Mutating a nanobody against an Hpt domain-containing protein

The target was an Hpt domain-containing protein from Rhodobacterales.

Target sequence: MIDWNKVHELREDIGREDFSEVVDLFLEEVELTIAALGNADRSMEHDLHFLKGSASNLGFVAFADLCRQGETAASQGNAGKVNVPEIVGIYRDSKDAFLTDFDLKLAG

Starting nanobody, numbered sequentially rather than by an antibody scheme: EVQLVESGGGVVQPGGSLRLSCAASGFDFEDAIMSWVRQAPGKGPEWVSYILNDGFFTRYADSVKGRFTISRDNSKNTLYLQMNSLRPEDTALYYCAKPQGGNVRINFDLSSQGTLVTVSS

A model of the two together, with the target as the first chain:
């Protein structure tokens, strides 16, 4: 669900202060995009591409994988087959796991 | 083998602009944090800016904040630095860098040739 080695590497690479800002920005932008996912005025493919890239930065590997699969389906003209409730569900589970285990997994 | 090739340097007057490019190969560019680092004549390397792999989160050294803009195009494996309002103290050999682990503001590999920027009236 979460690749904690990647999360740890990112925090070490950019420092705790910048990492905290990345986490805050990620949660804010992803939740806005998820809330709009599937709306008629938006590109499903573009939104899933953004979600995939952002999720990968923070090691949300299960969420990123579902976003990648949905992006591929949308690019093939199968946007109606994208399981938006599952994508939202995996994001919520991933966020809960990330926040619940944050201090334990990133101790130091 | 990691290869980074910088370009776009030159001689420009104070207040001028330049856009640097960095062509990257030999690693997964879209998964890497990328940096610009500069080295003025007779000085040690100075970190300039970094950008996360998604292209959204950026940071700048105080000396260049508001004047320089880092960007990337992951489809072209290319990193950019737009430099505006250039000053004589910006004169340096500019390198793009892939982090070597640890703090990206300190730990960088400058094995490329770089591109020379000279700001002189």
């Amino acid at each position: 669900m979460i690749d904690w080695n990647k999360v740890h590497e990112l925090r070490e690479d950019i420092g705790r202060e910048d990492f905290s800002e990345v986490v805050d920005l990620f949660l804010e932008e992803v939740e806005l995009t998820i809330a709009a996912l599937g709306n008629a005025d938006r590109s499903m493919e573009h939104d899933l591409h953004f979600l995939k890239g952002s999720a990968s930065n923070l090691g949300f590997v299960a969420f990123a994988d579902l976003c990648r699969q949905g992006e591929t389906a949308a690019s093939q003209g199968n946007a109606g087959k994208v399981n938006v409730p599952e994508i939202v569900g995996i994001y919520r589970d991933s966020k809960d796991a990330f926040l619940t285990d944050f201090d334990l997994k990133l101790a130091g | 083998e990691v290869q980074l090739v910088e370009s776009g340097g030159g001689v420009v007057q104070p207040g001028g602009s330049l856009r640097l490019s960095c062509a990257a190969s030999g690693f997964d560019f879209e998964d890497a944090i990328m940096s610009w680092v500069r080295q003025a004549p007779g000085k040690g390397p100075e970190w300039v800016s970094y950008i996360l792999n998604d292209g959204f989160f950026t940071r700048y050294a105080d000396s260049v904040k508001g004047r320089f803009t880092i960007s990337r195009d992951n489809s072209k494996n290319t990193l950019y630095l737009q430099m505006n309002s250039l000053r004589p103290e910006d004169t340096a050999l500019y390198y793009c860098a892939k982090p070597q682990g640890g703090n990206v503001r300190i730990n960088f590999d400058l094995s490329s040739q770089g591109t020379l920027v000279t700001v002189s009236s």

All structures and binding outcomes described here were computed predictions, not measurements.

Step 1. Predicted binding with Phe57 to Arg worsened greatly. The binder's Phe57 had rested against target Asp18, Glu21 and Val22, whereas the mutant could not be placed reliably. Arginine might seem a natural partner for two acids, but the site apparently favored a ring covering the valine and the acids' carbon stems.

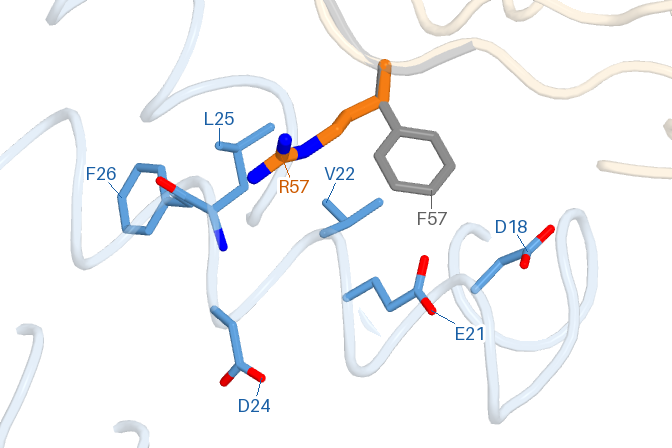
Phe57 to Arg, overlaid on the earlier pose, with the old side chain gray, the new one orange and target residues, including Asp18, Glu21 and Val22, blue. Throughout, dashed lines are the polar contacts of just the one model drawn; the text goes by what most predictions agree on, which may be fewer bonds.

Step 2. With Gly102 to Tyr included, the binder was predicted to underperform the running best, still the starting design. The glycine had only grazed target Glu12 and Asp13, and no dependable complex emerged with tyrosine. The loop may have needed glycine's small size or flexibility.

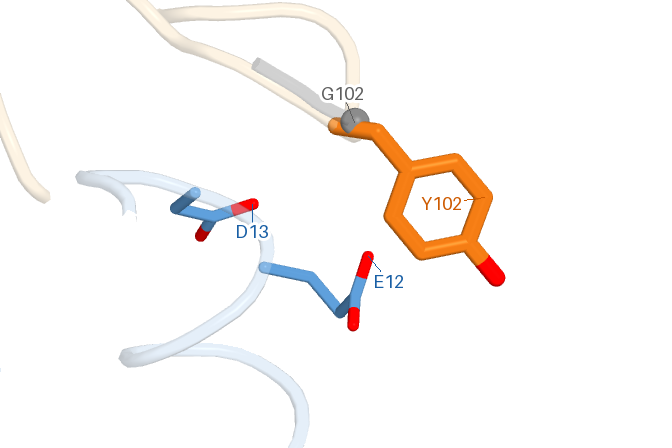
Gly102 to Tyr beside target Glu12 and Asp13.

Step 3. With Tyr50 to Val, Leu52 to Val and Arg59 to Tyr, the binder was expected to bind far less avidly. Tyr50 had touched target Ile14 and hydrogen-bonded to Asp18, Leu52 had met target Val22, and Arg59 had formed salt bridges with target Asp18 and Glu21. The mutant's placement was uncertain, and no single mutation could be blamed.

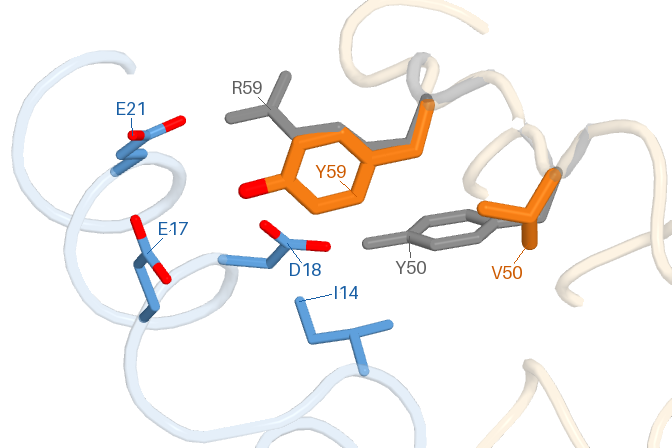
Arg59 to Tyr and Tyr50 to Val, overlaid on the earlier pose, near target Ile14, Asp18 and Glu21.

Step 4. Mutating Arg59 to His was predicted to compromise binding. No convincing arrangement of the two proteins resulted. Histidine is shorter than arginine and mostly uncharged at neutral pH, so it probably could not replace the salt bridges to target Asp18 and Glu21.

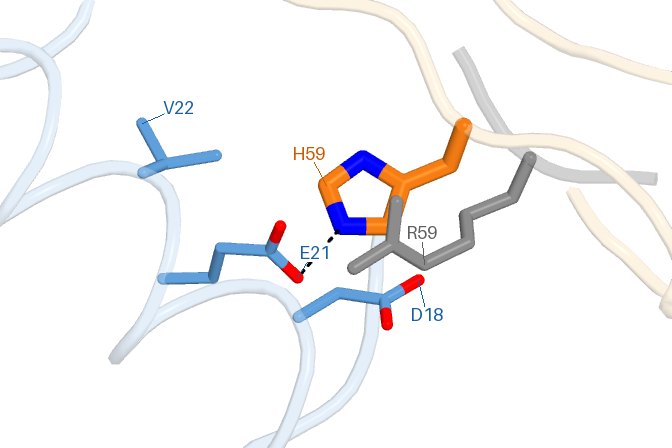
Arg59 to His with target Asp18, Glu21 and Val22.

Step 5. Modelled binding with Asn53 to Trp, Asp54 to Ile and Asn103 to Gly improved, and all three were carried forward. Binder residues 53 and 54 had both hydrogen-bonded to target Asn57. Now Trp53 lay against target Leu10 and Asn57, and Ile54 against target Leu25, while position 103 still only brushed the target. The binder's Arg105 gained a hydrogen bond to the backbone of target Ile14, and its Phe56 left target Phe50. Burying the leucines plausibly helped, although the mutations were not tested separately.

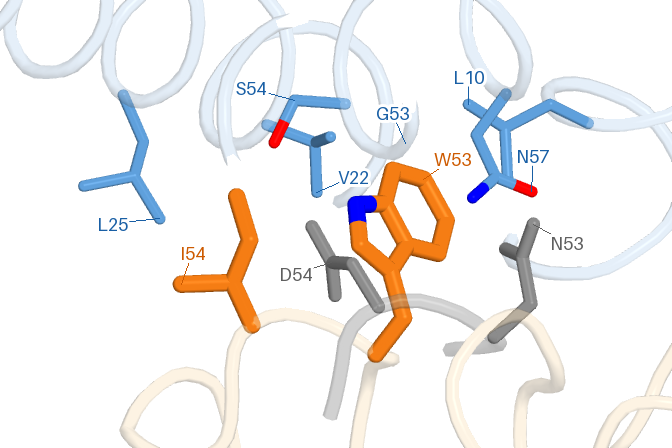
Asn53 to Trp and Asp54 to Ile near target Leu10, Leu25 and Asn57.

Step 6. As long as it carried Arg59 to Glu, Gly103 to Ala and Val104 to Ala, the binder was expected to fall far short of the running best. Its position on the target became uncertain. Val104 had contacted target Asp13, and Arg59 had paired with target Asp18 and Glu21. Reversing the charge beside those two acids was a likely cause, though either alanine could have contributed.

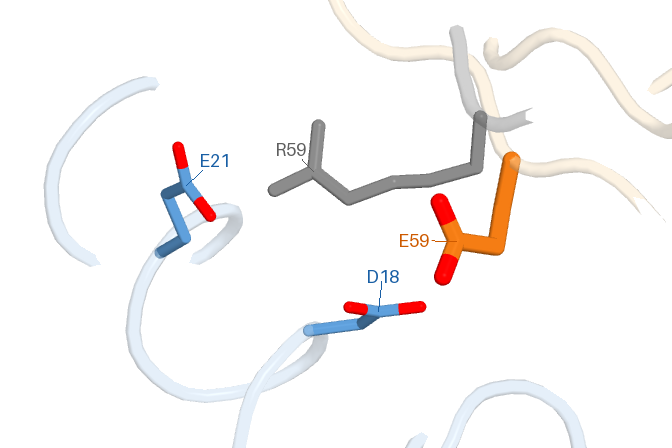
Arg59 to Glu beside target Asp18 and Glu21.

Step 7. With Trp53 to Phe, Gly103 to Asp and Val104 to Tyr, the binder was predicted to bind much less avidly. No trustworthy structure was available to show why. The smaller ring may have covered target Leu10 and Asn57 less well, the aspartate may have been repelled by target Glu12 and Asp13, or the tyrosine may have crowded the loop.

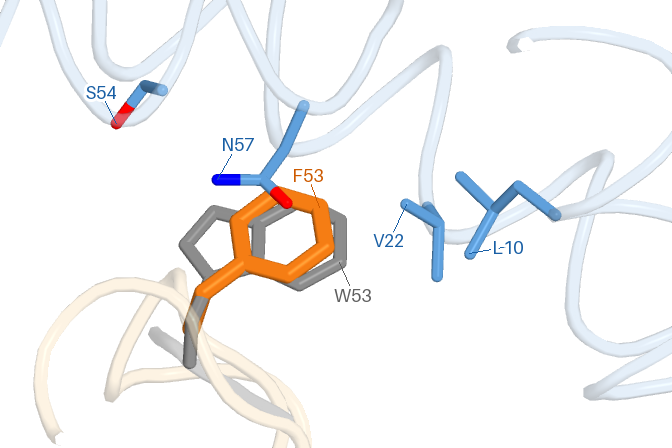
Trp53 to Phe with target Leu10, Val22, Ser54 and Asn57.

Step 8. Changing Tyr50 to Ser was expected to compromise binding severely. The mutant had no well-defined placement. Serine keeps a hydroxyl, but it probably lacked both the reach to bond with target Asp18 and the surface to cover target Ile14, as tyrosine had done.

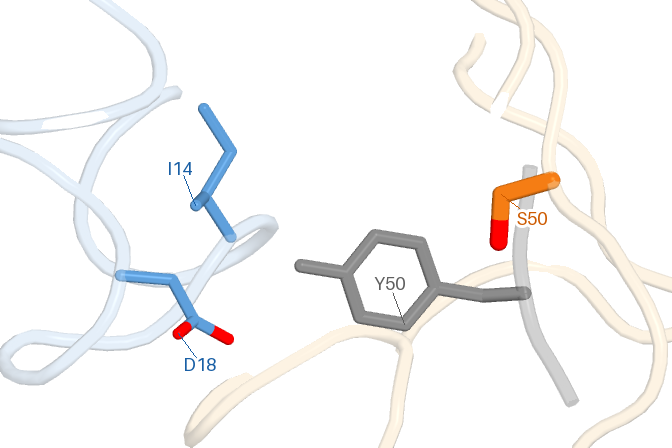
Tyr50 to Ser near target Ile14 and Asp18.

Step 9. Predicted binding with Leu52 to Phe held about level, and leucine was retained. The ring reached target Leu10 and Ile14 as well as Val22, and the binder shifted, gaining contacts with target Gly53 and Ser54. However, its Trp53 left target Leu10, Val104 lost its backbone bond to target Asp13, and Arg105 lost its salt bridge to target Asp18. Gains and losses seemed to cancel.

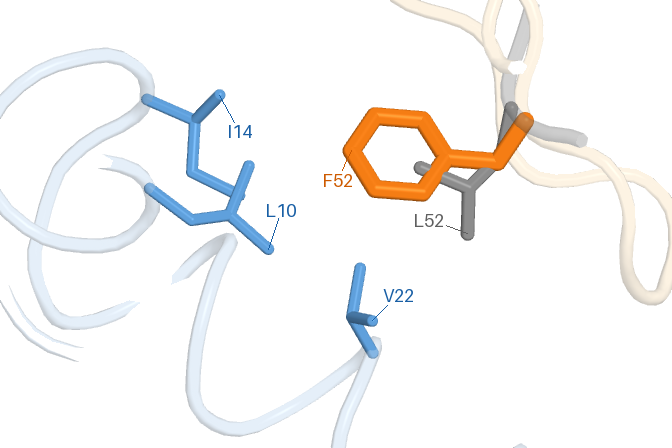
Leu52 to Phe among target Leu10, Ile14 and Val22.

Step 10. With Val104 to Ile included, the binder was predicted to outbind the running best, which it replaced. Like valine, isoleucine leaned on target Asp13 and shared a backbone-to-backbone hydrogen bond with it. The gains lay elsewhere: the binder's Glu30 met target His49, and its Trp53 bonded to target Ser54 and touched Leu58. The extra carbon may have adjusted how the binder sat, but local contacts did not explain the result.

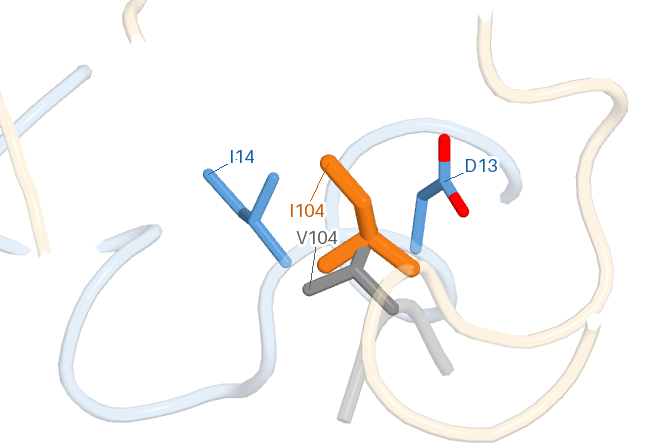
Val104 to Ile beside target Asp13 and Ile14.

Step 11. With Arg105 to Ile, the binder was expected to bind far less avidly. Arginine had supplied a salt bridge to target Asp18 and a hydrogen bond to the backbone of target Ile14. An isoleucine side chain can make neither, and it found no lasting contact, which probably explained the drop. The binder's Glu30 also stopped packing against target His49.

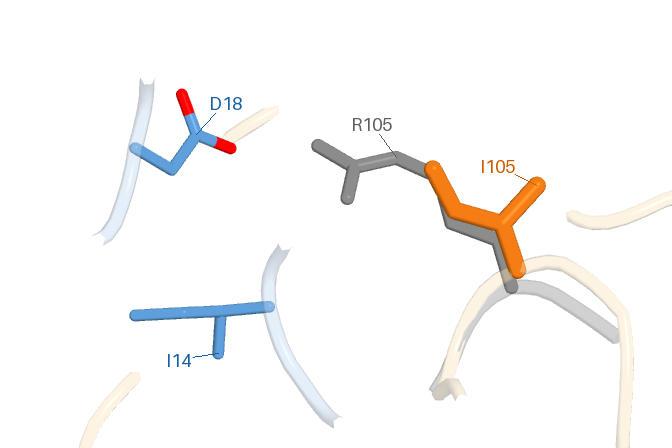
Arg105 to Ile with target Ile14 and Asp18.

Step 12. Mutating Asp31 to Phe was predicted to improve binding, and the mutation was kept. The backbone hydrogen bond to target Asn57 survived, while the ring settled against target His49, Phe50 and Gly53. Glycine leaves an open spot on a helix, which plausibly suited a flat ring. The binder's Ile54 also reached target Phe26, although its Glu30 and Trp53 lost packing against target His49 and Leu10, respectively.

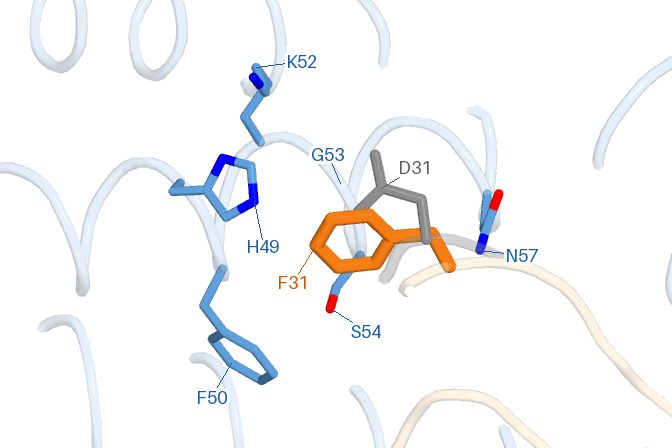
Asp31 to Phe near target His49, Phe50, Gly53 and Asn57.

Step 13. Computed binding with Arg105 to Phe worsened. Like isoleucine, phenylalanine made no persistent contact in place of arginine's bonds to target Ile14 and Asp18. New contacts elsewhere, including a hydrogen bond from the binder's Tyr50 to the backbone of target Ile14, apparently did not make up for them.

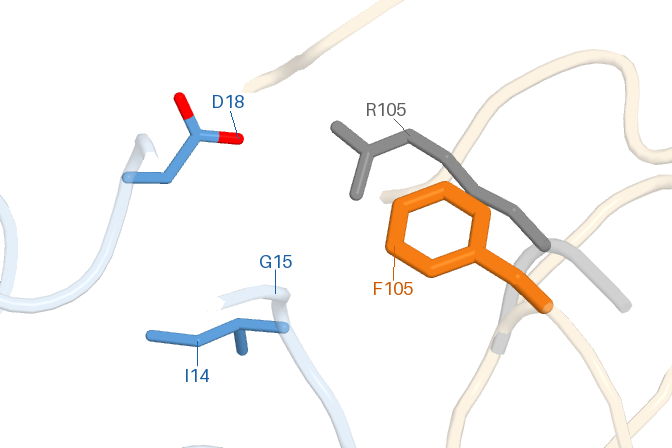
Arg105 to Phe beside target Ile14, Gly15 and Asp18.

Step 14. As long as it carried Tyr50 to Lys, the binder was expected to underperform the running best. Lysine formed a salt bridge with target Asp18 and bonded to the backbone of target Ile14. Yet the ring's packing on Ile14 was gone, and the binder's Gly102 and Ile104 lost their hold on target Asp13. These losses seemed to outweigh the new charge pair.

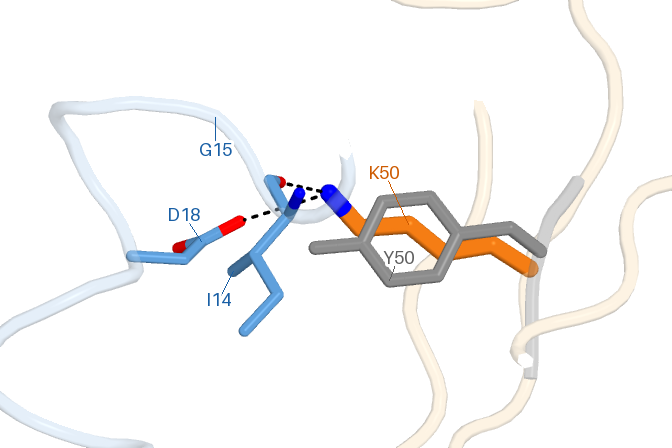
Tyr50 to Lys with target Ile14, Gly15 and Asp18.

Step 15. With Ile104 to Leu, the binder was predicted to bind much as before, so isoleucine stayed. Leucine preserved both the packing and the backbone hydrogen bond with target Asp13, and the binder's Trp53 regained target Leu10. At this size, the side chain's branching appeared to matter little.

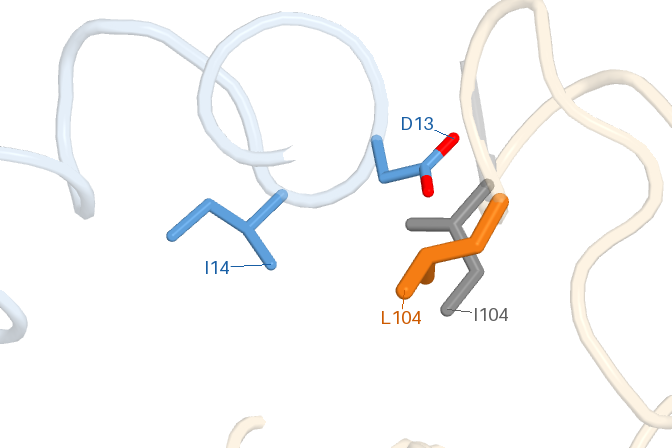
Ile104 to Leu near target Asp13 and Ile14.

Step 16. Changing Phe56 to Ser was expected to improve binding, and this became the running best. The phenylalanine no longer had a stable partner, serine merely skimmed target Leu25, and the binder's Ile54 lost contact with target Phe26. The contacts did not account for the gain, though removing an idle ring may have eased the loop's fit.

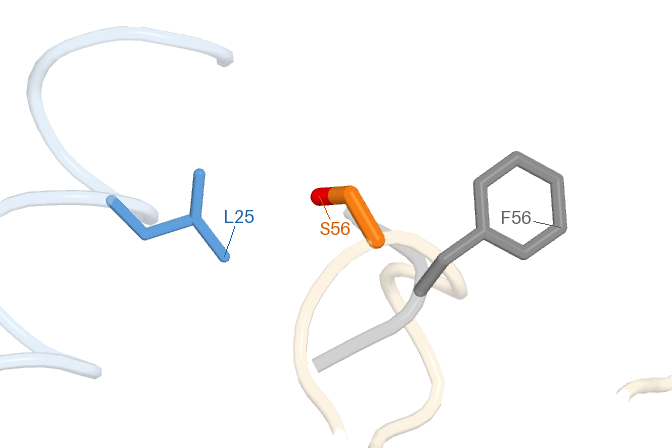
Phe56 to Ser beside target Leu25.

Step 17. Predicted binding with Gly102 to Ala worsened. The backbone hydrogen bond to target Asp13 remained, and the binder's Gly101 added another, so the contacts offered no explanation. Since tyrosine had also fared worse here, the loop may have favored a conformation most accessible to glycine.

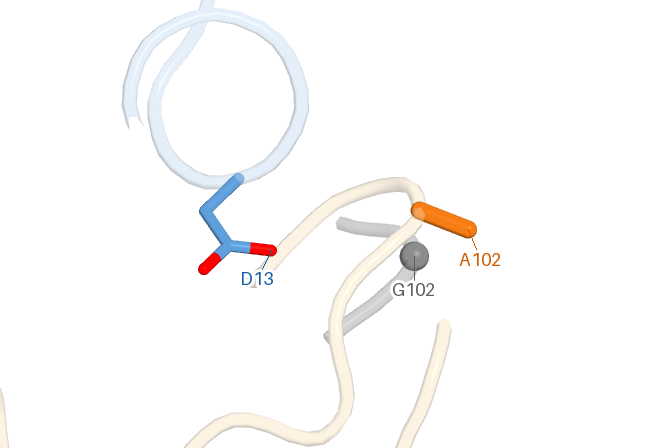
Gly102 to Ala with target Asp13.

Step 18. With Ile33 to Glu included, the binder was predicted to trail the running best. Isoleucine had made only glancing contact with target Leu10 and Ile14, whereas glutamate put a negative charge near target Asp13. Repulsion probably outweighed the packing gained elsewhere against target Ile14 and Phe26.

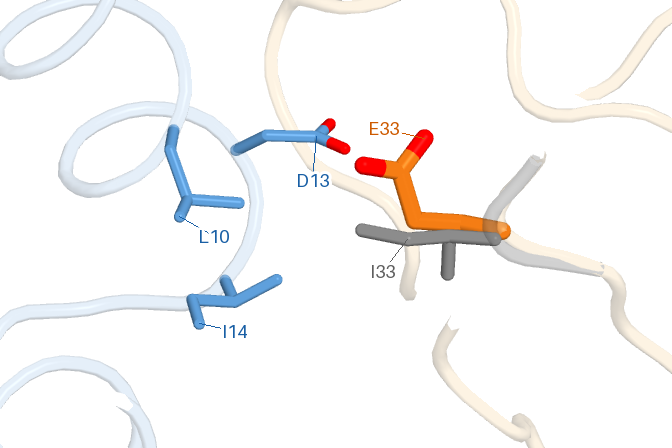
Ile33 to Glu near target Leu10, Asp13 and Ile14.

Step 19. With Glu30 to Tyr, Phe31 to Tyr and Arg105 to Pro, the binder was expected to bind far less avidly. Position 30 switched its hydrogen bond from target His49 to His46, and position 31 gained one to the backbone of target His49 but left Phe50. Proline lost arginine's bonds to target Ile14 and Asp18, and the binder's Ile104 lost its backbone bond to target Asp13. Steps 11 and 13 made proline the leading suspect, without clearing the tyrosines.

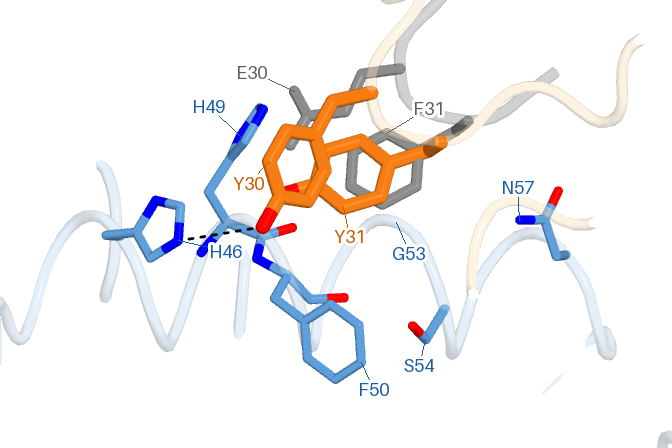
Phe31 to Tyr and Glu30 to Tyr with target His46, His49, Phe50 and Gly53.

The best design overall came from step 16 and carried Asp31 to Phe, Asn53 to Trp, Asp54 to Ile, Phe56 to Ser, Asn103 to Gly and Val104 to Ile. It was predicted to bind far better than the starting nanobody, with a confidently modelled interface.

Final sequence: EVQLVESGGGVVQPGGSLRLSCAASGFDFEFAIMSWVRQAPGKGPEWVSYILWIGSFTRYADSVKGRFTISRDNSKNTLYLQMNSLRPEDTALYYCAKPQGGGIRINFDLSSQGTLVTVSS

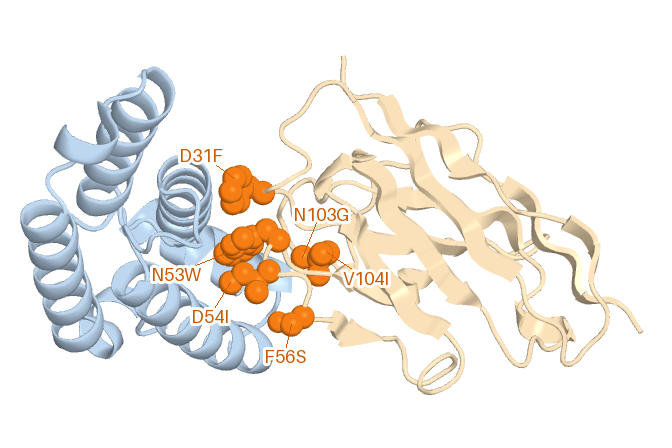
The whole final complex, with the target pale blue, the binder pale orange and side chains that differ from the start as orange spheres.

Against this target, the predictions favored a binder that paired charges with the acidic surface and covered the nonpolar helical patches. Arginines at binder positions 59 and 105 engaged target Asp18, with Arg59 also reaching target Glu21. Nearby, rings were preferred over added positive charge: Tyr50 against target Ile14 and Asp18, and Phe57 across target Asp18, Glu21, Val22 and Leu25. Leucine or phenylalanine served at position 52. The binder's backbone held target Asp13, with glycines at 102 and 103 and isoleucine or leucine at 104.

The predictions also favored Phe31 against target His49, Phe50 and Gly53, and a small serine at 56. Trp53 covered target Leu10, Ser54, Asn57 and Leu58, and Ile54 met target Leu25, Glu29 and Phe50, although these two and Gly103 were supported only as a group. The changes to avoid, by these predictions, were replacing either arginine, removing the rings at 50 or 57, enlarging Gly102, and placing an acid close to the target's own acids.